Scientist: The target is a head decoration protein from Brevundimonas.
Target sequence: MQVIKTNQPGTLGDLIHWEVNPTFTTEDGVLLAGSGGARVIDQFTVIAQVTASKKLQTIDFAGSGGANVAYGVSLLPAQAADGVDGEIKYLRRGPAIIHAESLVWPAGATDNQKATALAALLAQGILAKTGI
Starting minibinder: SNIEEEIEREFESMMEEVDDWLEILEEYLREYVPDLSDDEVEEILRKIKERSRKQIRAWVVKTYLERLEEEN

The two are predicted to dock like this:
């Protein structure tokens, strides 16, 4: 079987297999400003919330203060200019079932780090499954 | 009141879908986390259901009250 790769983000169905109600499961949030350039978040990236500011960023497994705890999954590409907060739309909670294979992780994420992040998402009602 | 009935109906509708989803989650846990005991699986399901119930009720109430404000 030939594997076809695409560099484009797909439709929401590429991530979300099912959800109880998209208005309930989805939120808009503040994307942390870029530093030394724009902050760019690819579609379907596992994101974290910095507890003190409530601002969102790609999960940073070396971070603290909430930065290393999965909070949701981005639904659209998002960007924050250097020094200016941006906007981000994300899957915040379930009940929902998502395609685990569509998730975007920071470079170097280990299997254990991914498993911990997926457990945090499951605690919010987001079940990541493969092969659905 | 009509709004209270609409809130309860929407809440019940969403909770039926939560119950269906919890069956899928239970099957997943038993297949992919087989070391969990029956009691541990039931506790996971109970915790997630209670969280969902509270979040959904709060959201349904908020959503319907916002609709009332927009109509005025």
């Amino acid at each position: 079987m030939q594997v076809i790769k695409t560099n484009q983000p797909g439709t929401l169905g590429d991530l979300i297999h099912w959800e109880v109600n998209p208005t309930f499961t989805t939120e808009d949030g503040v994307l942390l400003a870029g530093s030394g350039g724009a902050r760019v978040i690819d579609q379907f990236t596992v994101i974290a919330q910095v507890t003190a500011s409530k601002k969102l960023q790609t999960i940073d497994f070396a971070g603290s203060g909430g930065a290393n705890v999965a909070y949701g999954v981005s639904l659209l590409p998002a960007q924050a200019a250097d020094g200016v907060d941006g906007e981000i739309k994300y899957l915040r909670r379930g009940p929902a079932i998502i395609h685990a294979e569509s998730l975007v992780w920071p470079a170097g994420a280990t299997d254990n780090q991914k498993a911990t992040a997926l457990a945090a998402l499951l605690a919010q009602g987001i079940l990541a499954k493969t092969g659905i | 009141s009509n709004i209270e009935e609409e809130i309860e109906r929407e809440f019940e509708s969403m909770m039926e879908e939560v119950d269906d989803w919890l069956e899928i989650l239970e099957e997943y846990l038993r297949e992919y986390v087989p070391d969990l005991s029956d009691d541990e699986v039931e506790e996971i399901l109970r915790k997630i259901k209670e969280r969902s119930r509270k979040q959904i009720r709060a959201w349904v109430v908020k959503t319907y009250l916002e609709r009332l404000e927009e109509e005025n």
Where is the site?

Colleague: It spans target strand residues Trp18, Ala96, Ile97 and Ile126 to Lys129, helical Thr23, Phe24 and Leu122 to Gln124, and nearby loops, including Arg92 to Pro95. Two binder helices lie against it. Every structure and binding effect here is computed, not measured.

Scientist: Does I48V+R51Y strengthen the binder's hold?

Colleague: No, predicted binding gets far weaker. In the binder's second helix, Ile48 rests on target Leu122, and Arg51 hydrogen-bonds to target Gln124. The variant has no reliable pose, so the cause is unclear.

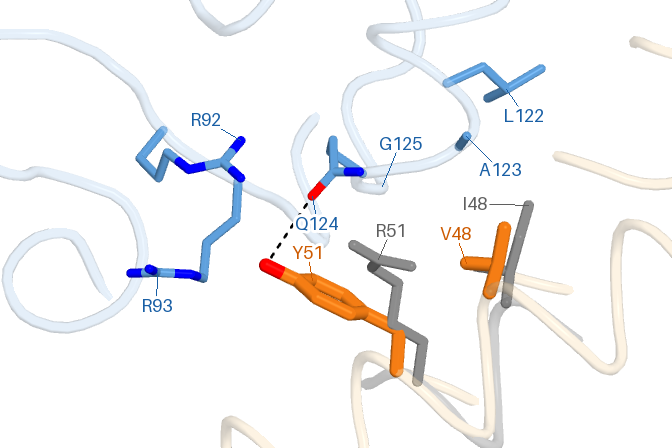
R51Y and I48V near target Arg92, Leu122 and Gln124, with old side chains gray, new ones orange and target residues blue. Here and below, any dashes link polar atoms that lie close in one sampled model; the discussion ignores those that don't recur across predictions.

Scientist: Is E10D+L25H likely to strengthen binding?

Colleague: No, it probably weakens it greatly, leaving no credible pose. In the first helix, Glu10 only grazes target Asn21, while Leu25 meets target Leu122 and Leu127. Polar histidine may suit those leucines poorly.

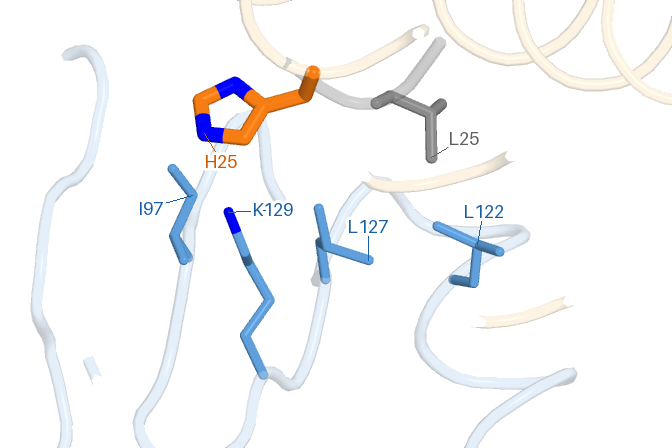
L25H near target Leu122 and Leu127.

Scientist: With L25K+I56L, does the binder become less sticky?

Colleague: Yes, far less, the prediction says, with no dependable pose. Lysine would bring charge to the same leucines, and leucine reshapes second-helix position 56, which touches target Phe24. Either could matter.

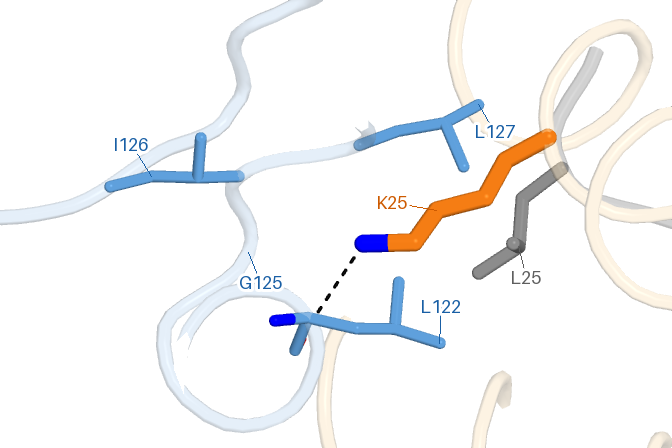
L25K near target Leu122 and Leu127.

Scientist: Summarise the consequence of Q55Y+W59E.

Colleague: Sharply reduced predicted binding, with no convincing pose. Binder Gln55 touches target Phe24, and Trp59 covers target Asn21, Thr23 and Phe24. A small, charged glutamate probably cannot replace that broad ring.

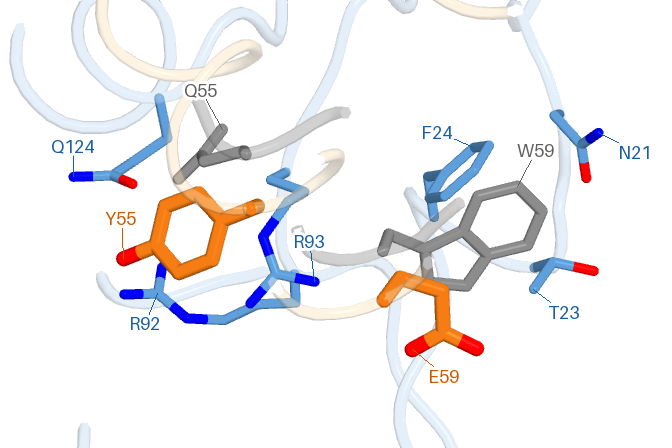
W59E and Q55Y near target Asn21, Thr23 and Phe24.

Scientist: Is binding impaired by Y28W+Q55E?

Colleague: Not at all; predicted binding is enhanced, making this the best design so far and the base for further mutations. Trp28, in the first helix, keeps tyrosine's contacts with target Leu127 and Lys129, using a larger ring. Glu55 still touches target Phe24 and adds a salt bridge to target Arg93. Binder Arg51 trades its hydrogen bond to target Gln124 for packing. Either mutation could supply the gain.

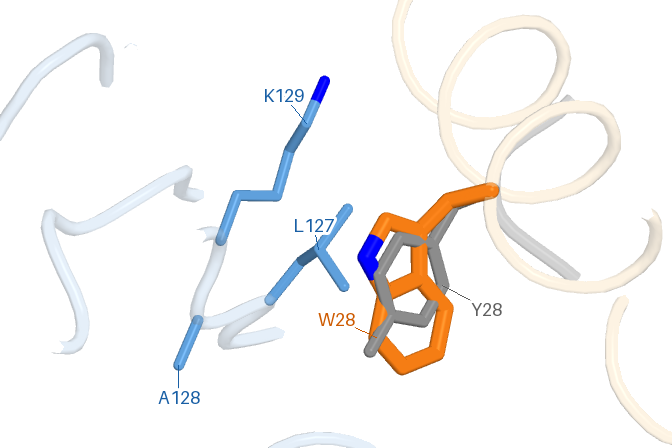
Y28W near target Leu127 and Lys129.

Scientist: Does E17F+W59V leave binding intact?

Colleague: No, modelled binding is badly impaired, and the pose is uncertain. First-helix Glu17 lies against target Trp18 and Val20, where phenylalanine may not fit. Valine, though hydrophobic, probably covers too little of Trp59's patch.

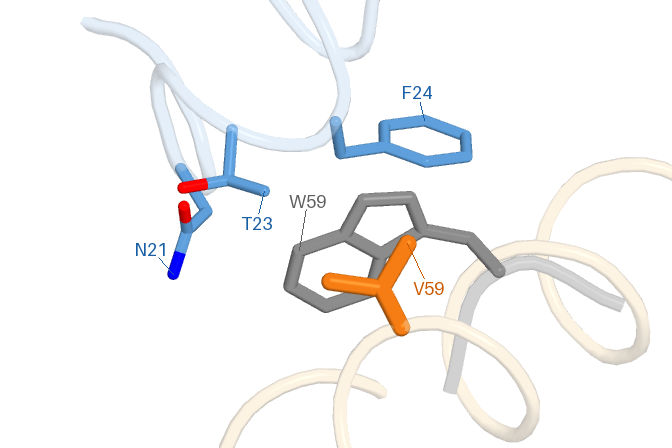
W59V near target Asn21, Thr23 and Phe24.

Scientist: Does W28G+E55D strengthen the hold?

Colleague: No, predicted binding gets much weaker. Gly28 merely brushes target Leu127 and loses Lys129, and glycine tends to destabilise helices. Asp55 keeps target Phe24 but loses the Arg93 salt bridge, presumably being too short.

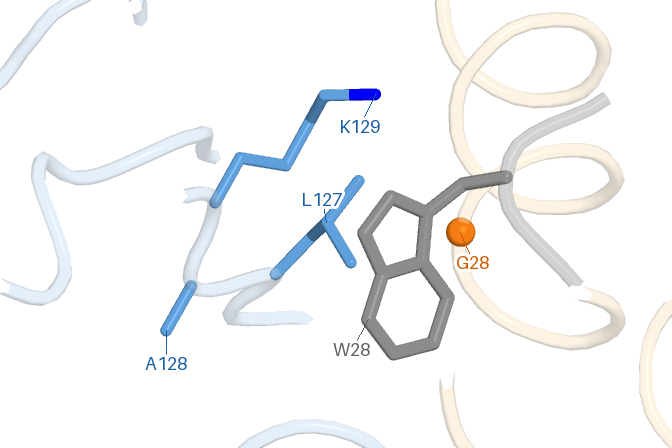
W28G near target Leu127 and Lys129.

Scientist: Is I48M+I56M likely to strengthen binding?

Colleague: No, it probably weakens it. Met48 only skims target Leu122, while Met56 keeps target Phe24 and reaches Pro95, which binder Val18 loses. Binder Glu17 and Arg51 gain hydrogen bonds to target Trp18 and Gln124, respectively, apparently without offsetting the rearranged packing.

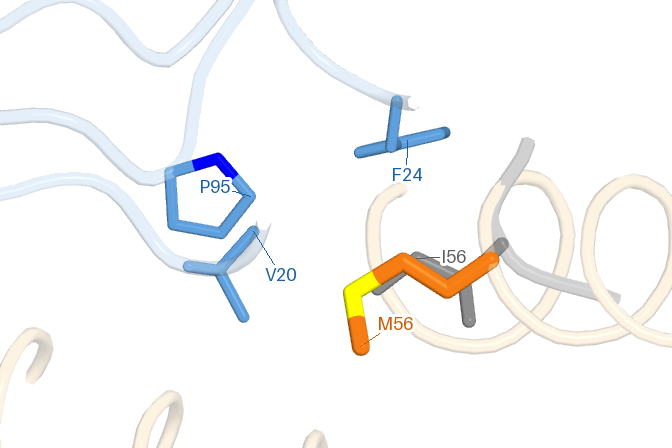
I56M near target Phe24 and Pro95.

Scientist: With E10A+I48T, does the binder become less sticky?

Colleague: Yes, it is predicted to be far less sticky. Neither new residue holds a lasting contact, so binder position 48 gives up target Leu122. That alone may not explain so large a drop.

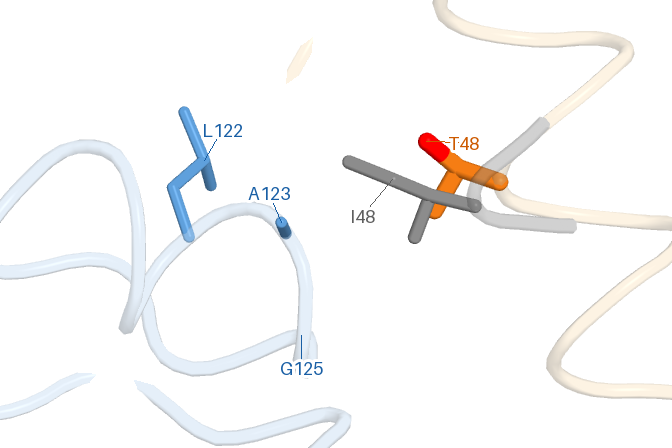
I48T near target Leu122 and Ala123.

Scientist: What is the consequence of E17M+I56F?

Colleague: Greatly reduced computed binding, without a trustworthy pose. Methionine removes the binder's charge beside target Trp18, and phenylalanine might crowd target Phe24, where isoleucine fits.

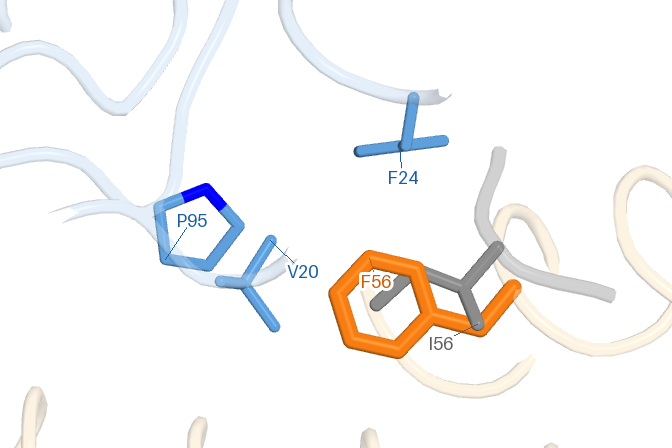
I56F near target Val20, Phe24 and Pro95.

Scientist: Is binding impaired by I24D+L25K?

Colleague: Yes, severely in the prediction, and no pose is reliable. Binder Ile24 sits on target Ile97, and Leu25 on target Leu122 and Leu127. Burying charges against that greasy surface is probably costly.

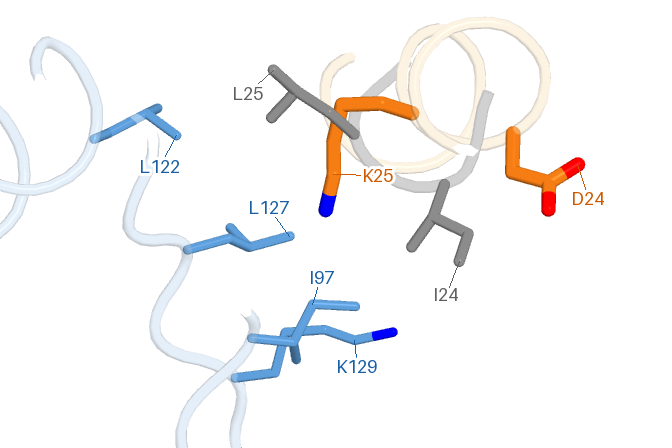
L25K and I24D, laid onto the earlier design's pose, near target Ile97, Leu122 and Leu127.

Scientist: Does E10G+I48A leave binding intact?

Colleague: Yes, predicted binding is essentially untouched, though the design isn't carried forward. Neither residue keeps a regular contact, binder Leu25 loses target Leu127, and the Glu55 salt bridge disappears. Ile48 therefore looks dispensable, and the contacts don't explain why E10A+I48T fares so much worse.

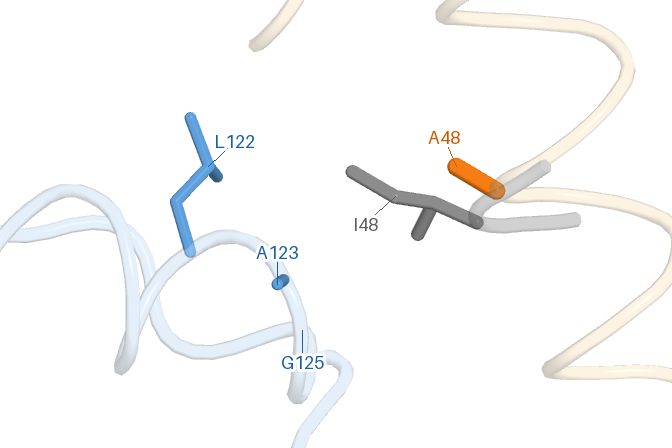
I48A near target Leu122 and Ala123.

Scientist: Does W21I+W28M strengthen the hold?

Colleague: No, modelled binding gets far weaker, with no settled pose. First-helix Trp21 contacts target Trp18, Pro95, Ile97, Gly125 and Leu127, and hydrogen-bonds to the Ala96 backbone. Isoleucine has neither that reach nor a side-chain donor, and Met28 removes another ring.

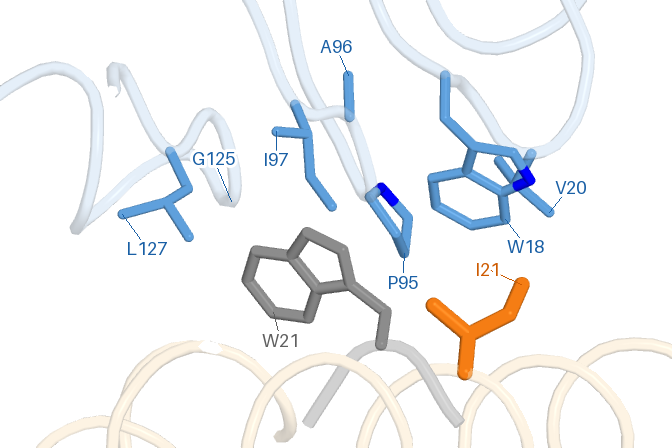
W21I near target Trp18, Pro95, Ala96 and Ile97.

Scientist: Is E10Y+M14Y likely to strengthen binding?

Colleague: No, it probably weakens it greatly; no pose is convincing. The first helix's flexible Met14 fits against target Val20 and Phe24. A rigid ring there, or another near target Asn21, may be too bulky.

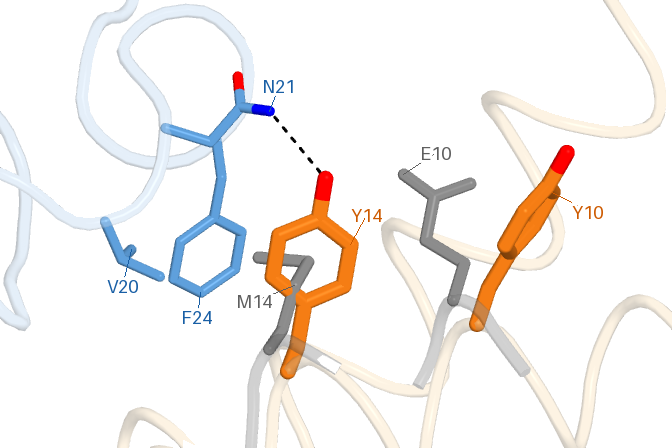
M14Y and E10Y near target Val20, Asn21 and Phe24.

Scientist: With S52A+E55D, does the binder become less sticky?

Colleague: Yes, less sticky by prediction. Second-helix position 52 loses its faint contact with target Pro95, though binder Trp21 gains target Leu122. Asp55 again misses target Arg93, suggesting that glutamate's length matters.

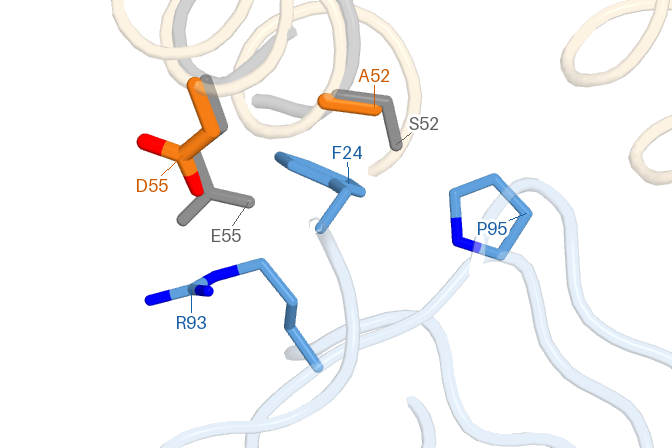
E55D and S52A near target Phe24, Arg93 and Pro95.

Scientist: Summarise the effect of L29N+E55I.

Colleague: Much reduced predicted binding, with no credible pose. Isoleucine cannot form a salt bridge with target Arg93, and asparagine puts a polar group where first-helix Leu29 grazes target Leu122. Both may contribute.

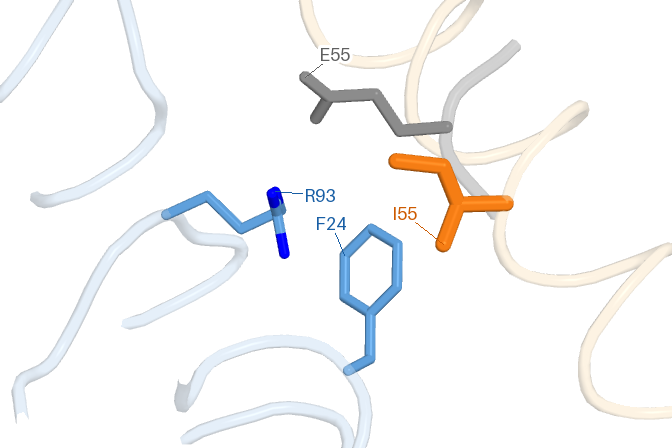
E55I near target Phe24 and Arg93.

Scientist: Is binding impaired by W21D+R51Y?

Colleague: Yes, heavily in the model, leaving no dependable pose. Aspartate would put charge in Trp21's largely hydrophobic seat. Tyrosine also replaces Arg51, which here touches target Gln124 and hydrogen-bonds to the Ala123 backbone, so the blame may be shared.

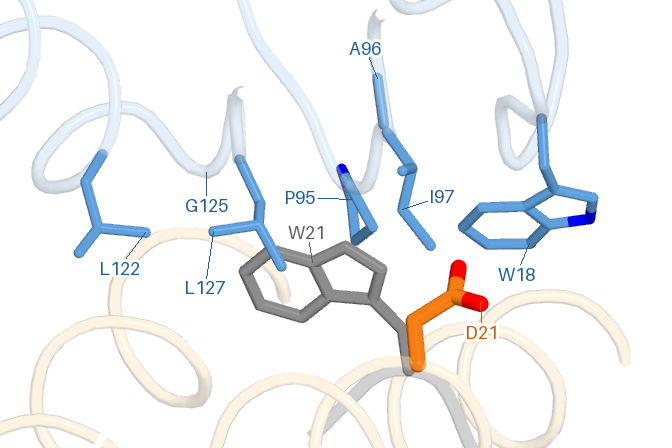
W21D, laid onto the earlier design's pose, near target Trp18, Pro95, Ala96 and Ile97.

Scientist: Does L25A+S52F leave binding intact?

Colleague: Yes, and predicted binding improves, so both mutations are kept. Where serine hardly reaches target Pro95, Phe52 presses against target Phe24, Gly94, Pro95 and Gly125. Ala25 only brushes target Leu122 and Leu127, but binder Trp21 and Leu29 now both settle on Leu122, and Trp21 adds packing on target Ala96. The ring plausibly fills a gap while alanine makes room, though neither mutation appears alone.

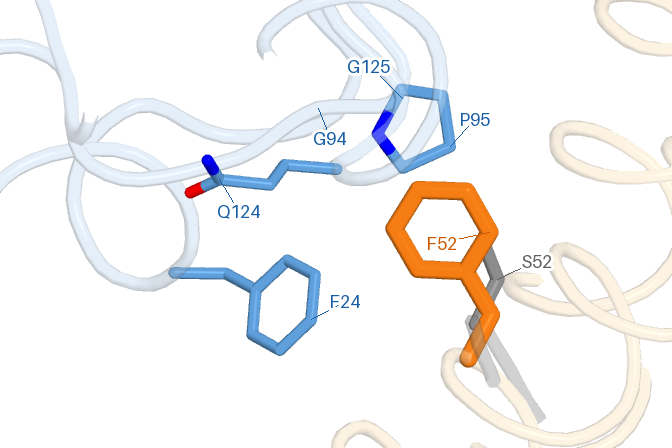
S52F near target Phe24, Gly94, Pro95 and Gly125.

Scientist: Which design is best overall?

Colleague: That one, carrying L25A+Y28W+S52F+Q55E. Its modelled interface is confident, and it is predicted to bind far better than the starting design.
Final sequence: SNIEEEIEREFESMMEEVDDWLEIAEEWLREYVPDLSDDEVEEILRKIKERFRKEIRAWVVKTYLERLEEEN

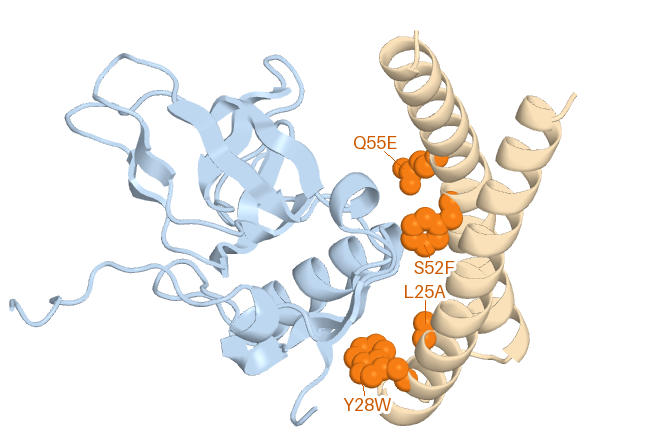
The final complex, with the target pale blue, the binder pale orange and side chains that differ from the start as orange spheres.

Scientist: What does this target want from a binder?

Colleague: With mutations always paired, individual preferences remain inferences. The predictions favor large aromatics: Trp21 against target Trp18 and Pro95 to Ile97, with its backbone hydrogen bond; Trp28 on target Leu127 and Lys129; Phe52 by target Pro95 and Gly125; and Trp59 over target Asn21, Thr23 and Phe24. They also favor glutamate at binder position 55, long enough to reach target Arg93, and retaining Glu17, Arg51 and the nonpolar Met14, Ile24, Leu29 and Ile56.

Position 25 can be small, at least alongside Phe52, and positions 10 and 48 tolerate some changes but not others. The predictions argue against shrinking the tryptophans, shortening Glu55, adding rings at 14 or 56, and placing polar or charged side chains against target Ile97, Leu122 and Leu127.